The target was a STAS domain-containing protein from Streptomyces: MTVRTHLHGDRAVLSPRGEIDCASVPLLDQALNGLPTVTSSVTLDIAEVTFMDSAGLHFVERLHAFGHRRRILARTRNWGSQPSRLREVARRP

The starting design was an antibody Fv: VH: EVQLVQSGAEVKKPGSSVKVSCKASGGTFNIFSYSWVRQAPGQGLEWMGVIIPVFDKINYAQKFQGRVTITADESTSTAYMELSSLRSEDTAVYYCARGEALNMGAKYWGQGTLVTVSS VL: NFMLTQPHSVSESPGKTVTISCTRSSGSIDFHYVQWYQQRPGSAPTTVIYENDERLSGVPDRFSGSIDSSSNSASLTISGLKTEDEADYYCQSGDYSLLLEVFGGGTKLTVL

Binder residues are marked heavy or light and numbered sequentially along each chain; unmarked residues are the target's. All structures and outcomes were computed, and none came from an assay.

The heavy loops lay against the target helix spanning Leu57 to His64 and the loop bearing Trp79, while heavy Glu74 paired with Arg87 and Arg91. The light chain covered the strand from Leu73 to Arg77, with an aromatic ring on the strand and acidic side chains facing its arginines.

## Mutant 1

This mutant carried tyrosine in place of heavy Thr28, glutamate in place of light Tyr33 and glutamine in place of light Asp95. The threonine had touched Pro83 and Arg87, the original tyrosine had covered Leu73 to Arg75, and the aspartate had grazed His68. The set was predicted to be very harmful, leaving no reliable pose. Losing the ring on the strand was one plausible cause.

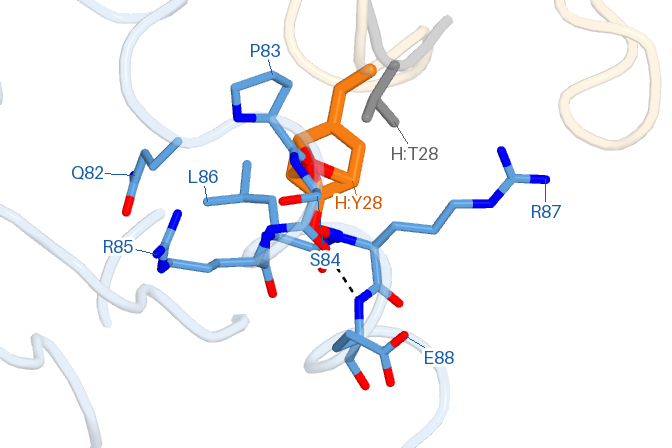
Tyrosine (orange) in place of heavy Thr28 (gray), near target Pro83 and Arg87 (blue). Each close-up shows one of several predicted models, with close polar atoms joined by dashes; some don't hold up in repeat predictions, and the text doesn't count them.

## Mutant 2

Asparagine went in place of light Tyr96, which had leaned on Glu61 and hydrogen-bonded to it. This lone swap was predicted to be severely harmful, and the binder's placement became uncertain. Asparagine probably lacked the reach and surface to meet the helix.

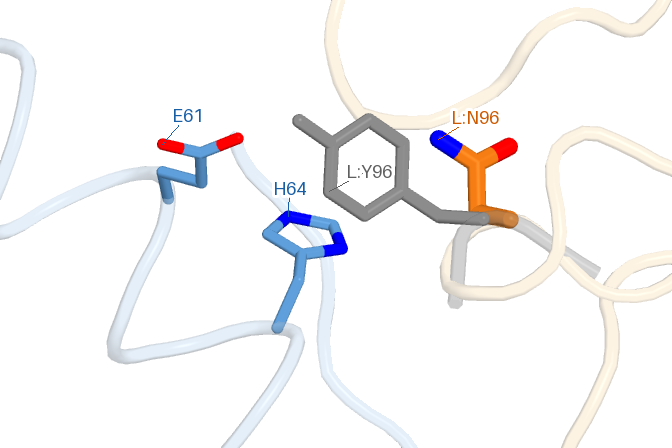
Asparagine in place of light Tyr96, overlaid on the earlier pose near Glu61 and His64.

## Mutant 3

The swaps were tyrosine in place of heavy Asn30, glutamine in place of light Asp30 and phenylalanine in place of light Tyr33. The first two positions had brushed Arg87 and Leu73, respectively; the third had hydrogen-bonded to Ala74 and Arg75. Predicted to be helpful, the combination became the running best. Heavy Tyr30 met Leu86 and Arg91, light Gln30 stayed peripheral, and light Phe33 covered the strand without hydrogen bonds. The ring apparently mattered more than its hydroxyl, though no single swap could be credited.

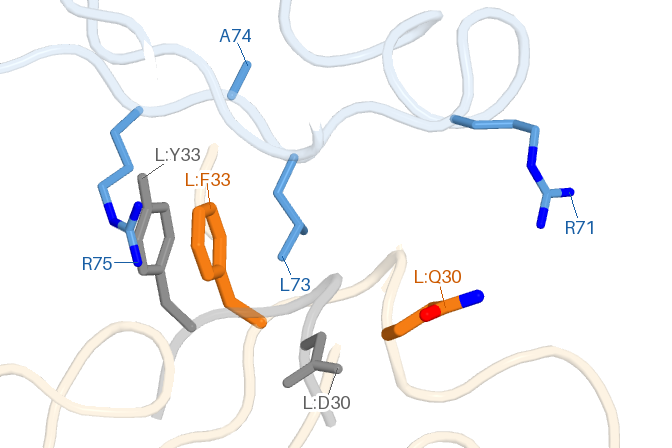
Phenylalanine in place of light Tyr33 and glutamine in place of light Asp30, near Arg71, Leu73 and Arg75.

## Mutant 4

Valine stood in place of heavy Leu102, which had rested on Val60 and His64, and arginine in place of light Asp53, which had paired with Arg11. The pair was predicted to be very harmful, and no dependable complex emerged. Shorter hydrophobic reach or repulsion from Arg11 could explain it.

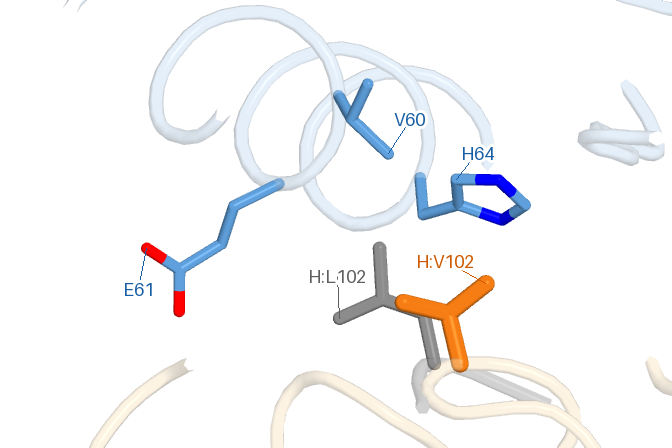
Valine in place of heavy Leu102, near Val60 and His64.

## Mutant 5

Tryptophan came in place of light Phe33, which had lain across Leu73, Ala74 and Arg75. The swap was predicted to be helpful and was carried forward. Tryptophan kept those contacts and hydrogen-bonded to the Ala74 backbone, so its broad ring and donor nitrogen may have suited the strand. Contacts elsewhere also shifted, with heavy Leu102 trading Val60 and His64 for Leu63.

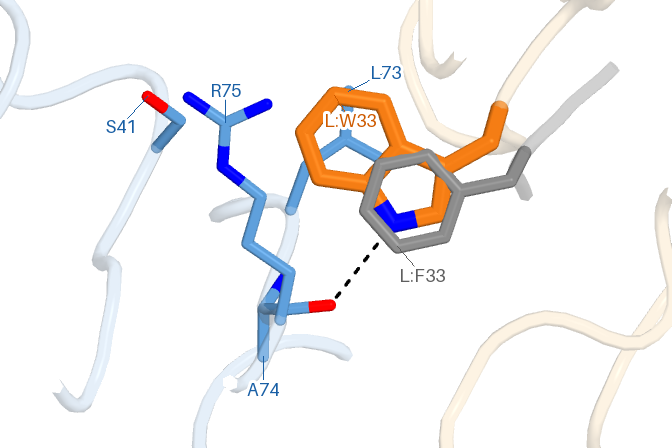
Tryptophan in place of light Phe33, near Leu73, Ala74 and Arg75.

## Mutant 6

This mutant had serine in place of heavy Thr28, glutamate in place of heavy Tyr30 and tyrosine in place of heavy Lys107. The old residues had, respectively, grazed Gly80, held Arg87 and sat near the like-charged Arg77. Together the swaps were predicted to be strongly harmful. Without a trustworthy pose, the cause stayed unclear.

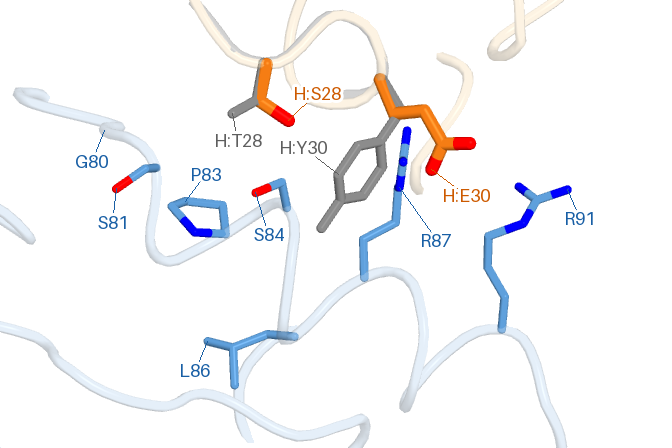
Glutamate in place of heavy Tyr30 and serine in place of heavy Thr28, overlaid near Gly80 and Arg87.

## Mutant 7

Methionine went in place of light Phe31, which had rested against Arg71, and arginine in place of light Glu51, which had formed salt bridges with Arg75 and Arg77. The result was predicted to be very harmful, with no settled placement. A positive charge facing two arginines was the likelier culprit.

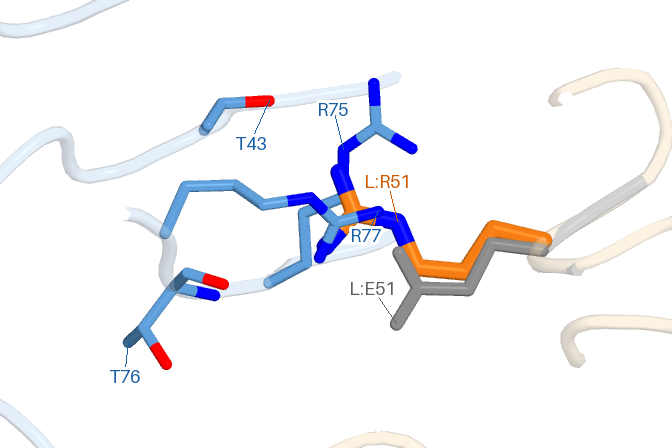
Arginine in place of light Glu51, overlaid near Arg75 and Arg77.

## Mutant 8

Serine stood in place of heavy Glu100, which had skimmed Thr76 and Arg77. It was predicted to be harmful. Serine made no lasting contact, and heavy Leu102 slid from Leu63 to Val60. The glutamate may have offered longer-range attraction to this basic surface.

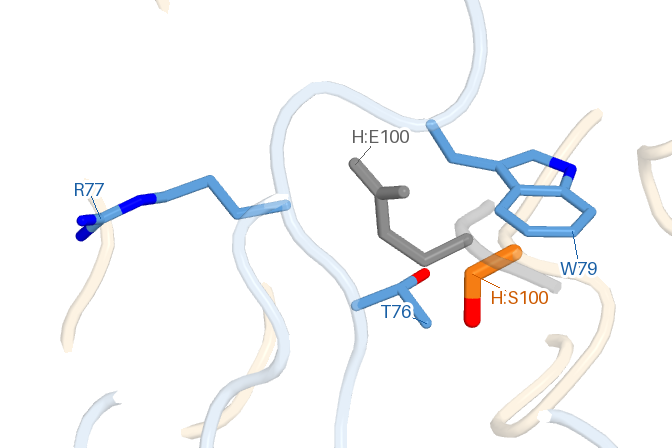
Serine in place of heavy Glu100, near Thr76, Arg77 and Trp79.

## Mutant 9

Lysine came in place of heavy Phe55, whose ring had pressed against Val60 and Glu61. Despite the nearby acid, the swap was predicted to be severely harmful and gave no credible pose. This stretch of helix probably needed the ring's nonpolar packing.

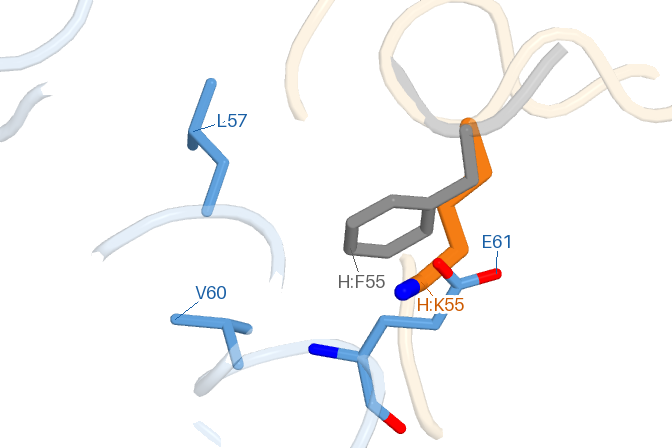
Lysine in place of heavy Phe55, overlaid near Leu57, Val60 and Glu61.

## Mutant 10

The swaps were aspartate in place of light Glu51, the partner of Arg75 and Arg77, and tryptophan in place of light Asp53, the partner of Arg11. They were predicted to be very harmful, leaving the complex unresolved. Shortening one acid and removing the other may have broken those salt bridges.

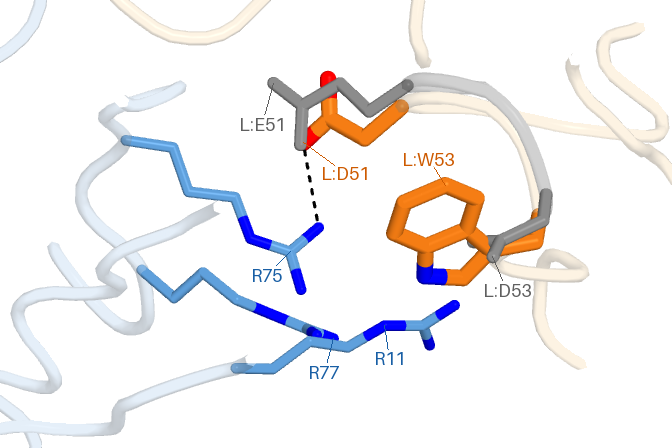
Aspartate in place of light Glu51 and tryptophan in place of light Asp53, near Arg11, Arg75 and Arg77.

## Mutant 11

Arginine went in place of heavy Glu100, which had bordered Thr76 and Arg77, and isoleucine in place of light Phe31, which had touched Arg71. Predicted to be strongly harmful, the pair yielded no reliable arrangement. Repulsion from Arg77 would fit the earlier serine result, but was not isolated.

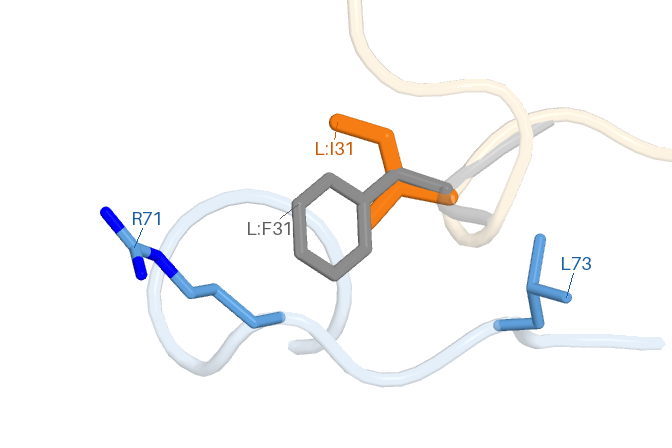
Isoleucine in place of light Phe31, overlaid near Arg71 and Leu73.

## Mutant 12

This mutant carried phenylalanine in place of heavy Tyr30, glycine in place of heavy Lys57 and aspartate in place of light Glu54. The tyrosine had hydrogen-bonded to the Arg87 backbone, the lysine had paired with Glu61, and the glutamate with Arg75 and Arg77. The set was predicted to be very harmful, and its pose was uncertain. Losing the Glu61 salt bridge was one possible reason.

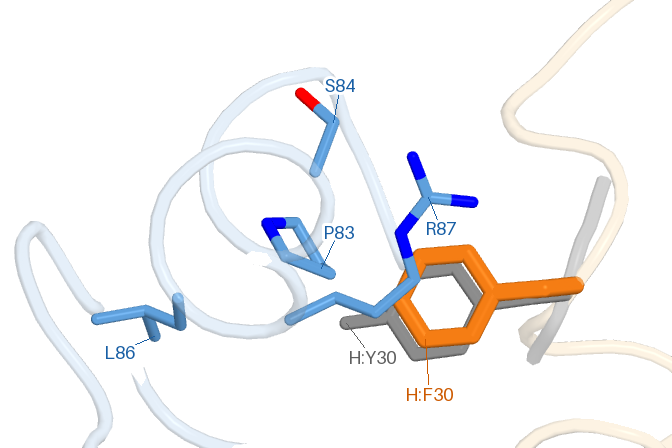
Phenylalanine in place of heavy Tyr30, overlaid near Leu86 and Arg87.

## Mutant 13

Valine stood in place of both heavy Ile31 and light Phe31, and tryptophan in place of light Glu54. Their respective partners had been Trp79, Arg71, and Arg75 with Arg77. The trio was predicted to be harmless but no better, so the running best stayed. Both valines preserved the packing, while tryptophan only brushed the arginines, suggesting that these salt bridges were dispensable here.

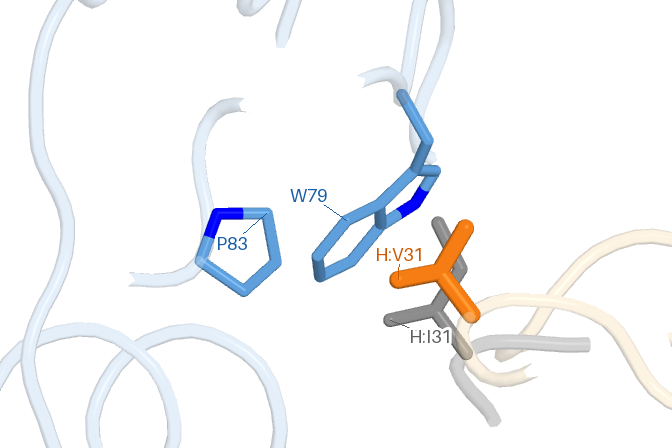
Valine in place of heavy Ile31, near Trp79 and Pro83.

## Mutant 14

The swaps were arginine in place of heavy Ile31, valine in place of light His32 and tyrosine in place of light Ser97. The isoleucine had rested on Trp79; the others had grazed Leu73 and His64, respectively. The combination was predicted to be harmful. Arginine kept Trp79 and added Gln82, and tyrosine reached His68, but heavy Leu102 lost Leu63, Arg75 and Thr76 while regaining His64. That shift may have outweighed the additions.

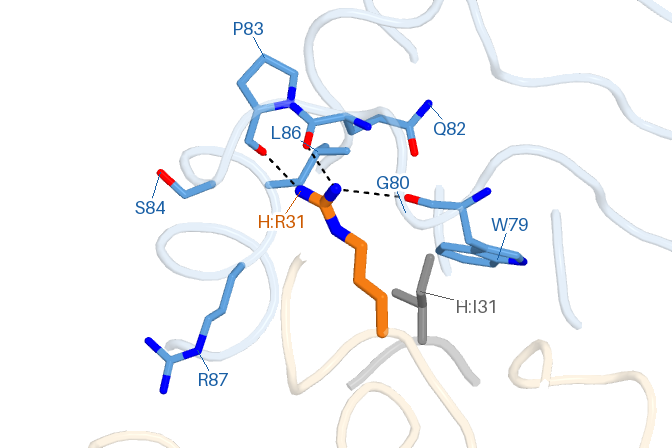
Arginine in place of heavy Ile31, near Trp79 and Gln82.

## Mutant 15

Aspartate came in place of both light Asn52, which had skimmed Leu73, and light Glu54, which had bridged Arg75 and Arg77. These conservative swaps were predicted to be very harmful, with no dependable pose. The contacts did not explain this, since light position 54 had tolerated tryptophan.

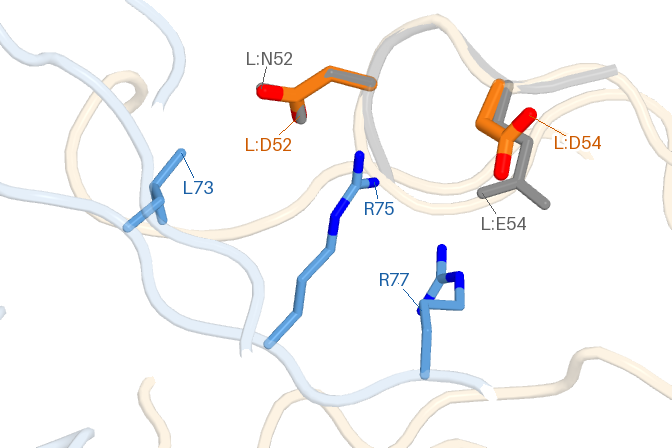
Aspartate in place of light Asn52 and light Glu54, near Leu73, Arg75 and Arg77.

## Mutant 16

Serine went in place of heavy Tyr30, which had held Arg87, and leucine in place of heavy Ala101, which had lacked a consistent contact. The pair was predicted to be helpful and became the running best. Serine grazed Leu86, leucine lightly touched Val60, Thr76 and Trp79, and heavy Leu102 recovered Val60 and His64, although heavy Phe55 left Val60. Better filling between helix and strand was a possible reason, but neither swap was tested alone.

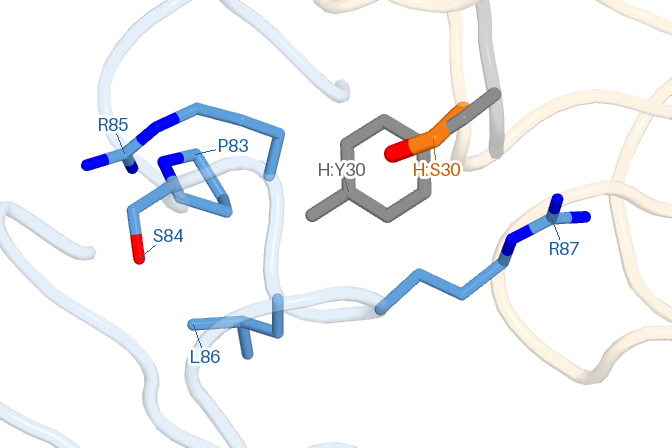
Serine in place of heavy Tyr30, near Leu86 and Arg87.

## Mutant 17

Phenylalanine stood in place of light Trp33, which had covered Leu73 to Arg75 and hydrogen-bonded to Ala74. The swap was predicted to be harmless, without gain, so tryptophan stayed. The packing survived without the bond, while heavy Glu74 paired with Arg91 and light Tyr96 hydrogen-bonded to Glu61. Tryptophan's earlier advantage apparently depended on its surroundings.

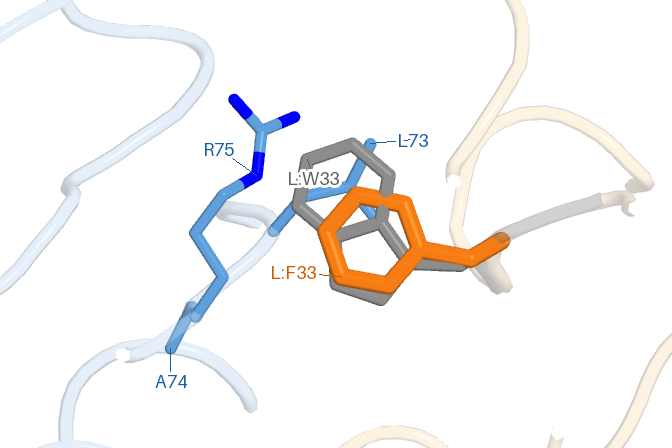
Phenylalanine in place of light Trp33, near Leu73, Ala74 and Arg75.

## The final design

The overall best was mutant 16, predicted to be far better than the start: VH: EVQLVQSGAEVKKPGSSVKVSCKASGGTFSIFSYSWVRQAPGQGLEWMGVIIPVFDKINYAQKFQGRVTITADESTSTAYMELSSLRSEDTAVYYCARGELLNMGAKYWGQGTLVTVSS VL: NFMLTQPHSVSESPGKTVTISCTRSSGSIQFHWVQWYQQRPGSAPTTVIYENDERLSGVPDRFSGSIDSSSNSASLTISGLKTEDEADYYCQSGDYSLLLEVFGGGTKLTVL

It differed from the start in carrying heavy Ser30, heavy Leu101, light Gln30 and light Trp33, and its interface was modelled with confidence.

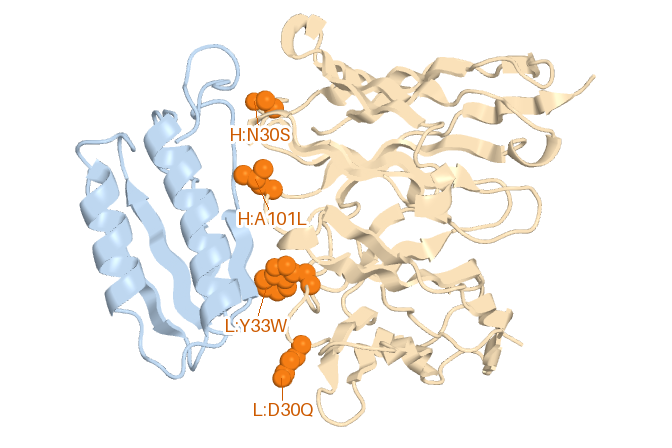
The final complex, with the target pale blue, the binder pale orange and the changed side chains as orange spheres.

## What the predictions favored

The predictions favored nonpolar packing flanked by acids. The strand suited tryptophan or phenylalanine at light position 33, and the helix suited the rings of heavy Phe55 and light Tyr96. Heavy Leu102 spanned both surfaces, while heavy Lys57 paired with Glu61. Light Glu51, light Asp53 and heavy Glu100 faced the target's arginines, although only the last was varied alone. Position 31 of either chain accepted a smaller hydrophobic residue, at least in one combination.

The clearest things to avoid were lysine at heavy position 55, asparagine at light position 96 and loss of the acid at heavy position 100. Combined swaps also argued, less directly, against shortening heavy Leu102, removing the ring at light position 33, or bringing more positive charge toward Arg11, Arg75 and Arg77.